# Designing a minibinder against a DUF3806 protein

The target is a DUF3806 domain-containing protein from Xanthomonadaceae.

Target sequence: MAENFTEDRRIQEIAEAYSMDAIDFARDHFKLELDWRDGSVAHIETMLSVFHDQLAKAEPSDEQIFGFAKMFGSYVGEVFRRNHGATWGLVKLGGESFPGLQASDSSGLFCPWERTRRRILNGSQDNVWDYYQALVTRDGGNGAAPTSITPMMQKKSWWDRLRGV

Starting binder: MLSLAERLRRARELLAEEYGNSDSRPFMEGFERFKAYLAEDGDEDVDIDALSYEELKEYLEEEGLGEEFAAFVSSYAPKWFRPPR

All structures and effects on binding described here are computed predictions, not laboratory measurements.

## The binder's tail and the loop before helix 2

What does K57H/A77L/W80S/F81L do to the starting binder, our first working design? Binder K57 forms a salt bridge with target D53, while in the tail A77 rests on target Q54, W80 on F25, H29 and F51, and F81 on F51. Predicted affinity falls sharply, and the mutant has no reliable pose. Losing a charge pair and two aromatic side chains could explain this, but their effects cannot be separated.

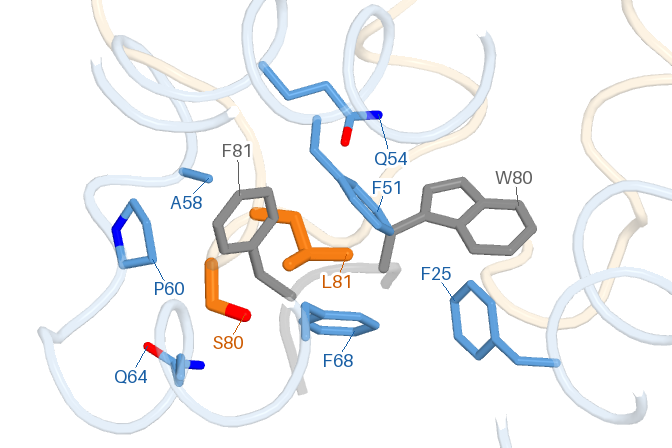
W80S and F81L overlaid on the earlier pose near target F25, F51 and F68, with old side chains gray, new ones orange and target residues blue. Here and below, any dashes link polar atoms that lie close in one sampled model; only those that persist from model to model count as bonds in the text.

How does A77G fare alone, removing a methyl group that lies against target Q54? Predicted binding is essentially unchanged. Glycine only grazes Q54, so the methyl probably contributes little. The working design keeps its alanine.

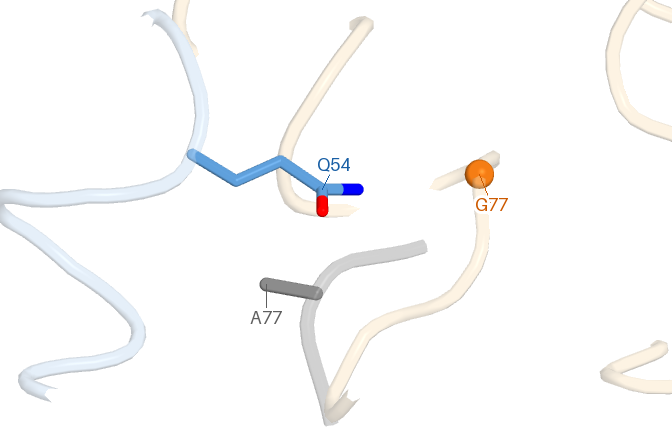
A77G beside target Q54, with the old binder overlaid on the new pose.

What about P26D, in the loop before helix 2, where proline sits against target F30 and K31? This mutant is expected to be a much weaker binder, with no dependable placement. Aspartate might seem a good partner for K31, but it gives up a nonpolar ring that probably both covers F30 and stiffens the loop.

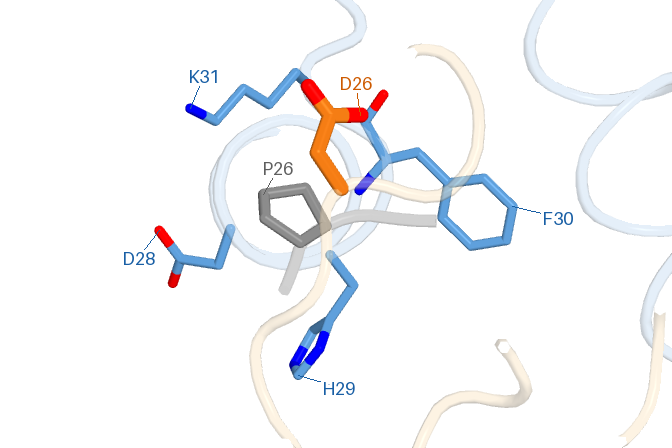
P26D near target D28, H29, F30 and K31.

What happens with E54D/A77H/W80L/P83Y? Binder E54, in helix 3, hydrogen-bonds to target S49 and pairs with R119. A77 touches target Q54, W80 covers F25, H29 and F51, and P83 skims Q64 and F68. The combination is predicted to improve binding and becomes the working design.

The pose shifts: Y83 now lies on target F25 and H29, L80 nestles among F25, F30, F51 and Q54, and F81 reaches I120. H77 makes a backbone hydrogen bond to Q54. Binder D54 keeps the bond to S49 but loses the salt bridge and sits near the like-charged target E45. Fuller coverage of the target's aromatic patch plausibly outweighs that cost, though no single mutation can take the credit.

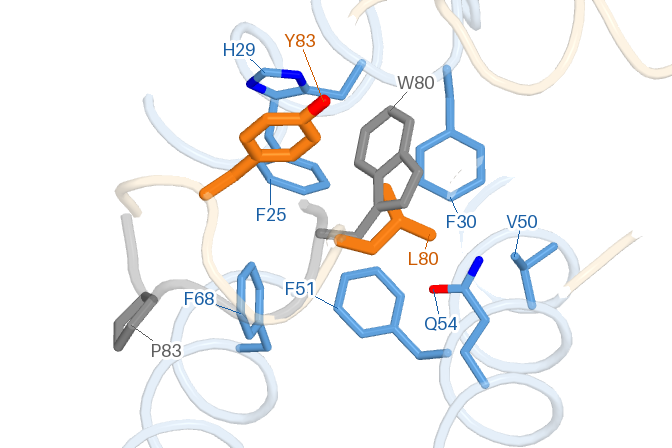
W80L and P83Y among target F25, H29, F30, F51 and Q54.

How does R12A/Y83P compare? Binder R12, in helix 1, has no lasting target contact, while Y83 lies on target F25 and H29. Predicted affinity drops steeply, and no trustworthy pose emerges. Removing the tyrosine ring is the likelier cause, although R12 could matter to the fold.

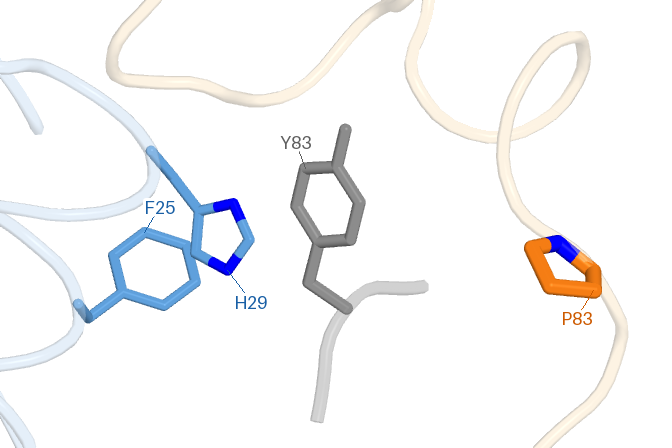
Y83P overlaid on the earlier pose beside target F25 and H29.

## Helix 2 and its neighbors

What comes of M28E/Y83A? Binder M28 nestles against target F30 and L32 and shares a backbone hydrogen bond with F30, while Y83 covers F25 and H29. The pair is predicted to impair binding severely, leaving the pose uncertain. A charge beside nonpolar residues and a missing aromatic ring could each be responsible.

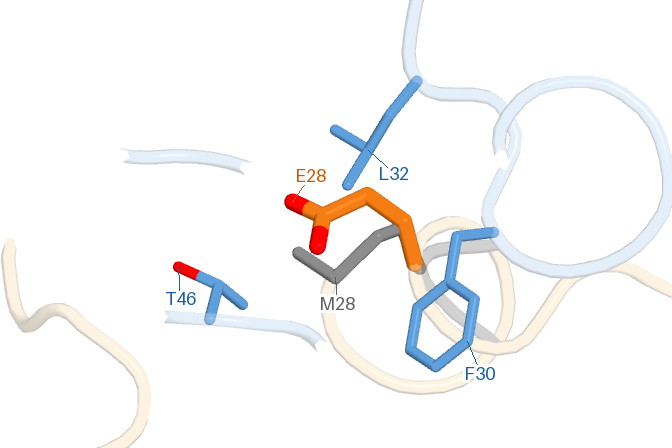
M28E near target F30, L32 and T46.

And M28Q alone, which replaces that methionine on target F30 and L32 with a neutral side chain of similar length? It too is expected to be a far weaker binder. Q28 touches F30 and K31 but not L32, and its backbone bond moves to target H29. Binder P26 also loses its hold on F30 and K31. The site appears to need methionine's nonpolar character to keep this segment aligned.

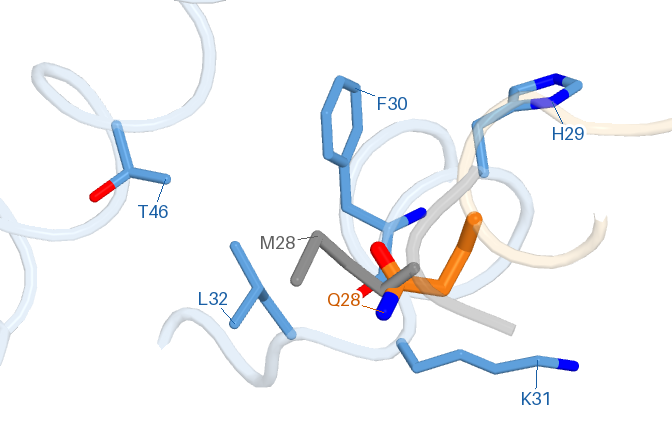
M28Q among target H29, F30, K31 and L32.

What does F27S/D54F/E55D/F81H do? Binder F27 sits on target F30 and V50, with a backbone bond to H29. D54 bonds to target S49, and E55 has no regular partner. F81 is surrounded by target F51, Q54, L55, A58, P60, F68 and I120, with a backbone bond to Q64. The mutant ranks far worse in predicted binding and cannot be placed with confidence. Making both phenylalanine positions more polar probably costs hydrophobic contact, though the helix 3 mutations may contribute.

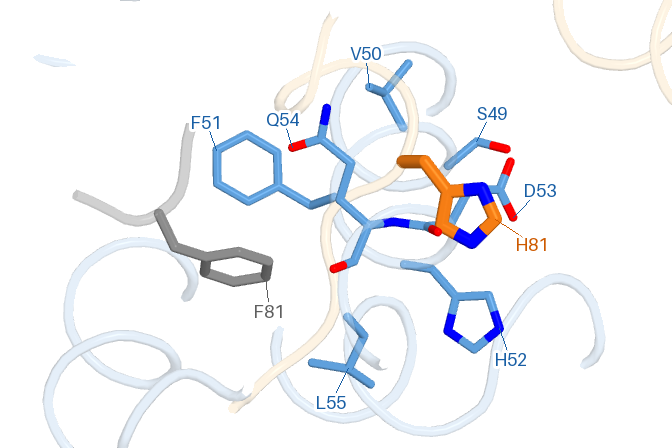
F81H overlaid on the earlier pose, with target residues S49 through L55.

## Helix 3 and the tail

How does D54T/R85E turn out? Binder D54 bonds to target S49 near the acidic E45, and the terminal R85 leans on target G67. Predicted affinity falls. T54 just brushes target T46 and E85 brushes Q64. Binder K57 leaves its packing against target D53 and bonds to S49, while binder E55 and V73 gain contacts with target W158 and V50. Relieving the repulsion apparently does not make up for the contacts given away.

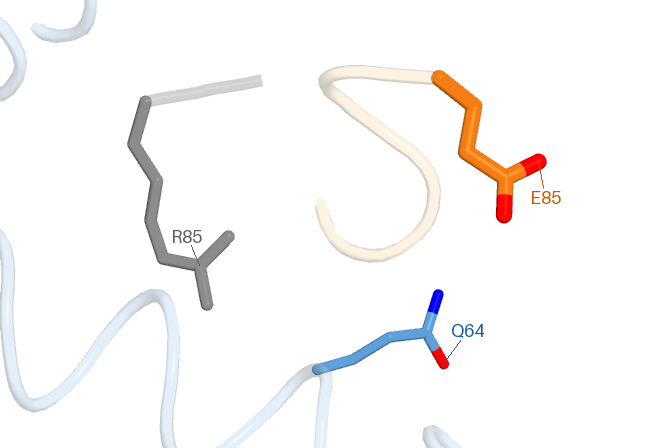
R85E near target Q64, with the old binder overlaid on the new pose.

What about E29L/D54E/F81L/Y83E? Binder E29 has no persistent contact at this point, D54 bonds to target S49, F81 fills the pocket between F51 and I120, and Y83 covers F25 and H29. These mutations are predicted to diminish binding. L29 hardly meets target K31, and E54 stays near E45 without the S49 bond. L81 remains in the pocket but misses I120, while E83 leaves F25 and H29 to skim Q64 and F68. Binder L80 picks up H29, which may partly cushion the loss of the two rings.

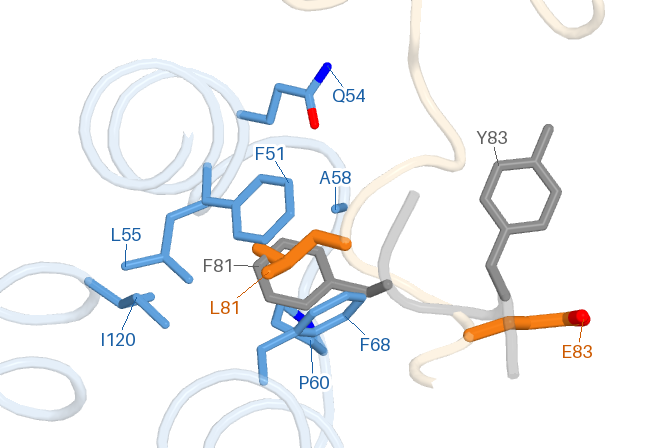
F81L and Y83E near target F51, L55, P60, F68 and I120.

What is the effect of P26V/R85H, where the proline touches target F30 and K31 and the arginine touches G67? The mutant is expected to be a much weaker binder and has no convincing pose. Since valine is nonpolar, this result and P26D together suggest that proline's backbone constraint matters, although R85H may share the blame.

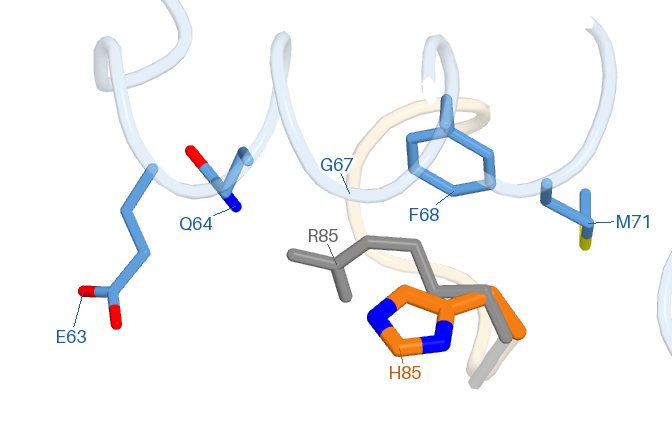
R85H near target E63, Q64, G67, F68 and M71.

## Helix 4 and the start of the tail

What does H77A do at a position that bonds to target Q54 through its backbone? Predicted affinity declines. Alanine keeps that bond, and binder P84 even gains contact with target F68, so the contacts do not explain the result. Histidine stays.

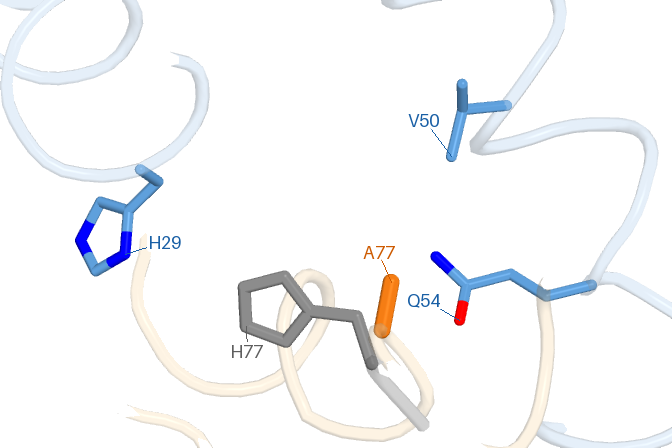
H77A near target H29, V50 and Q54.

How does S22L/A70S fare, when neither binder S22, in a loop, nor A70, in helix 4, steadily touches the target? It is predicted to boost binding, and both mutations join the working design. L22 stays off the target and S70 only grazes target D53, while binder L80 and F81 lose contact with target Q54 and I120, respectively. Nothing here accounts for the gain, which may come from the binder's own conformation.

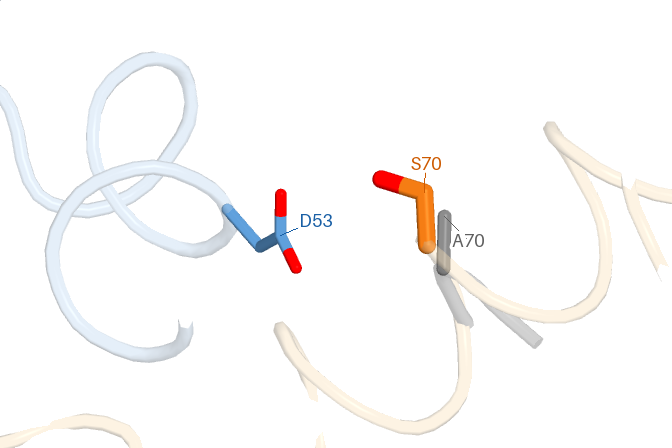
A70S beside target D53.

What happens with K79P, at a tail position with no stable target contact? The mutant is expected to be a stronger binder and becomes the working design. P79 settles against target A58, the backbones of binder P78 and L80 bond to target Q54, and L80 packs against Q54 again. Binder V73 and F81 give up their contacts with Q54, and V73 also leaves target D53. Proline probably stiffens the tail in a shape that suits this surface.

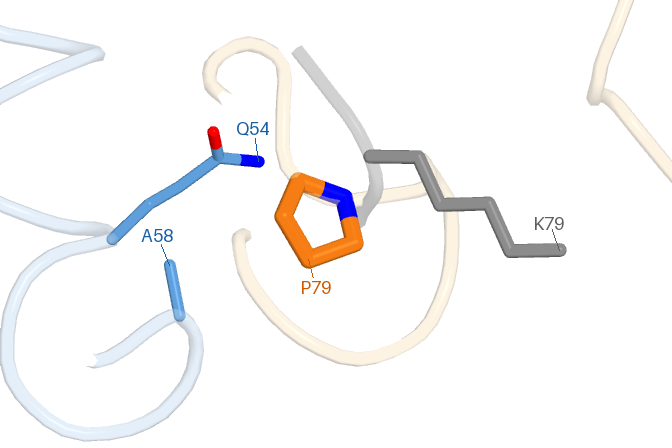
K79P beside target Q54 and A58.

## The aromatic patch around target F25

What does L15V/Y83P do in this setting? Binder L15, in helix 1, is clear of the target, while Y83 still covers target F25 and H29. Predicted affinity plummets. V15 makes no steady contact either, and P83 merely brushes target Q64. Uncovering F25 and H29 is the likely cost, though valine could also unsettle the helix.

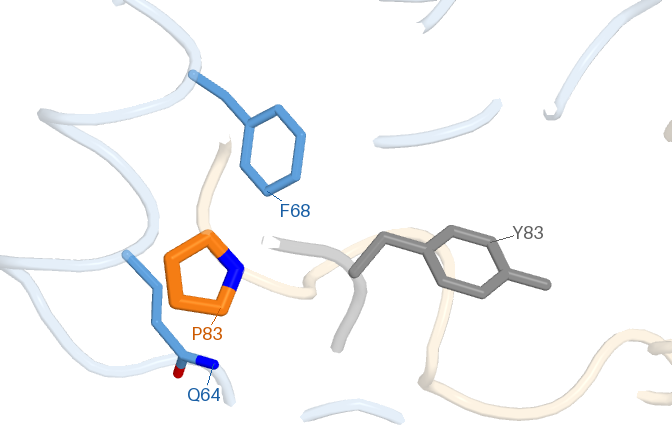
Y83P near target Q64 and F68, with the old binder overlaid on the new pose.

How about D23E/S74A/L80W/Y83P? Binder D23 has no regular contact, and S74 touches target K57. L80 fits among target F25, F30, V50, F51 and Q54, with Y83 on F25 and H29. The set is predicted to impair binding greatly. E23 stays clear and A74 adds a backbone bond to target K57, but the pose shifts. W80 lies on F51, Q54 and F68, P83 moves to G67, and binder P78 and P79 lose Q54 and A58. With neither 80 nor 83 covering F25, the tail seems to have lost an anchor.

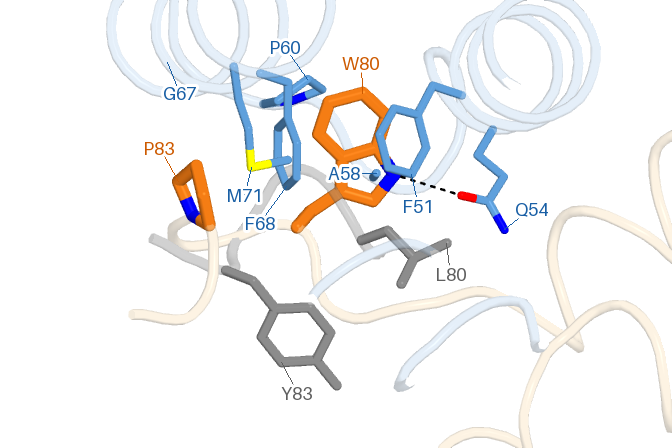
L80W and Y83P near target F51, Q54, G67 and F68.

And A71D/Y83P, pairing a helix 4 alanine that has no steady contact with the tyrosine on target F25 and H29? This mutant ranks far worse in predicted binding. D71 finds no partner, and P83 scarcely reaches target F68. Binder P78, P79 and F81 lose target Q54, A58 and I65, respectively, while V73 and F81 regain Q54. Y83 is never replaced alone, but every mutant that removes it does worse, which points to the tyrosine.

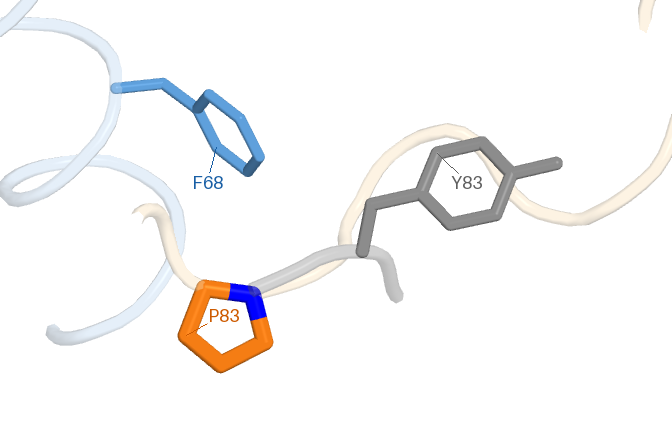
Y83P near target F68, with the old binder overlaid on the new pose.

## What this target wants

The best design carries S22L/E54D/A70S/A77H/K79P/W80L/P83Y. It has a confidently modelled interface and is expected to be a much stronger binder than the start.

Final binder: MLSLAERLRRARELLAEEYGNLDSRPFMEGFERFKAYLAEDGDEDVDIDALSYDELKEYLEEEGLGEEFSAFVSSYHPPLFRYPR

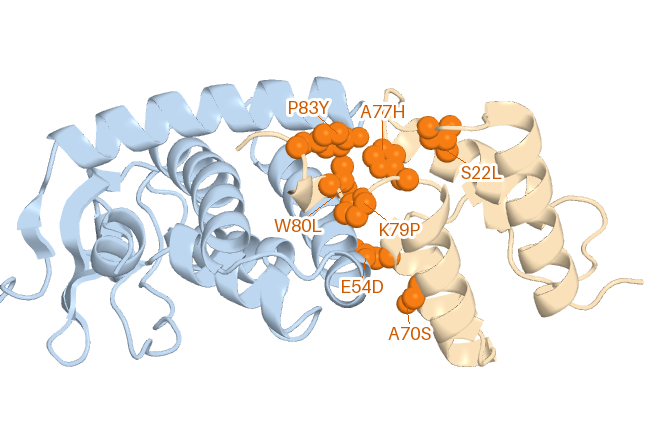
The final complex, with the target pale blue, the binder pale orange and side chains that differ from the start as orange spheres.

The predictions favor two largely nonpolar anchors. One is binder P26, F27 and M28, gathered around target F30, with backbone bonds to H29 and F30. Proline at 26 and methionine at 28 have the clearest support, since single polar replacements sharply lower predicted affinity.

The other is the tail, where the favored arrangement puts leucine at 80 among target F25, F30 and F51, phenylalanine at 81 in the pocket lined by L55, F68 and I120, and tyrosine at 83 over F25 and H29. These preferences rest on combined mutations, whereas single mutations support proline at 79 and histidine over alanine at 77.

Helix 3 supplies polar contacts, with binder Y53 and K57 engaging target D53 and binder D54 bonding to S49. The predictions argue against making either anchor's nonpolar positions polar, replacing P26, or removing the aromatic ring at 83.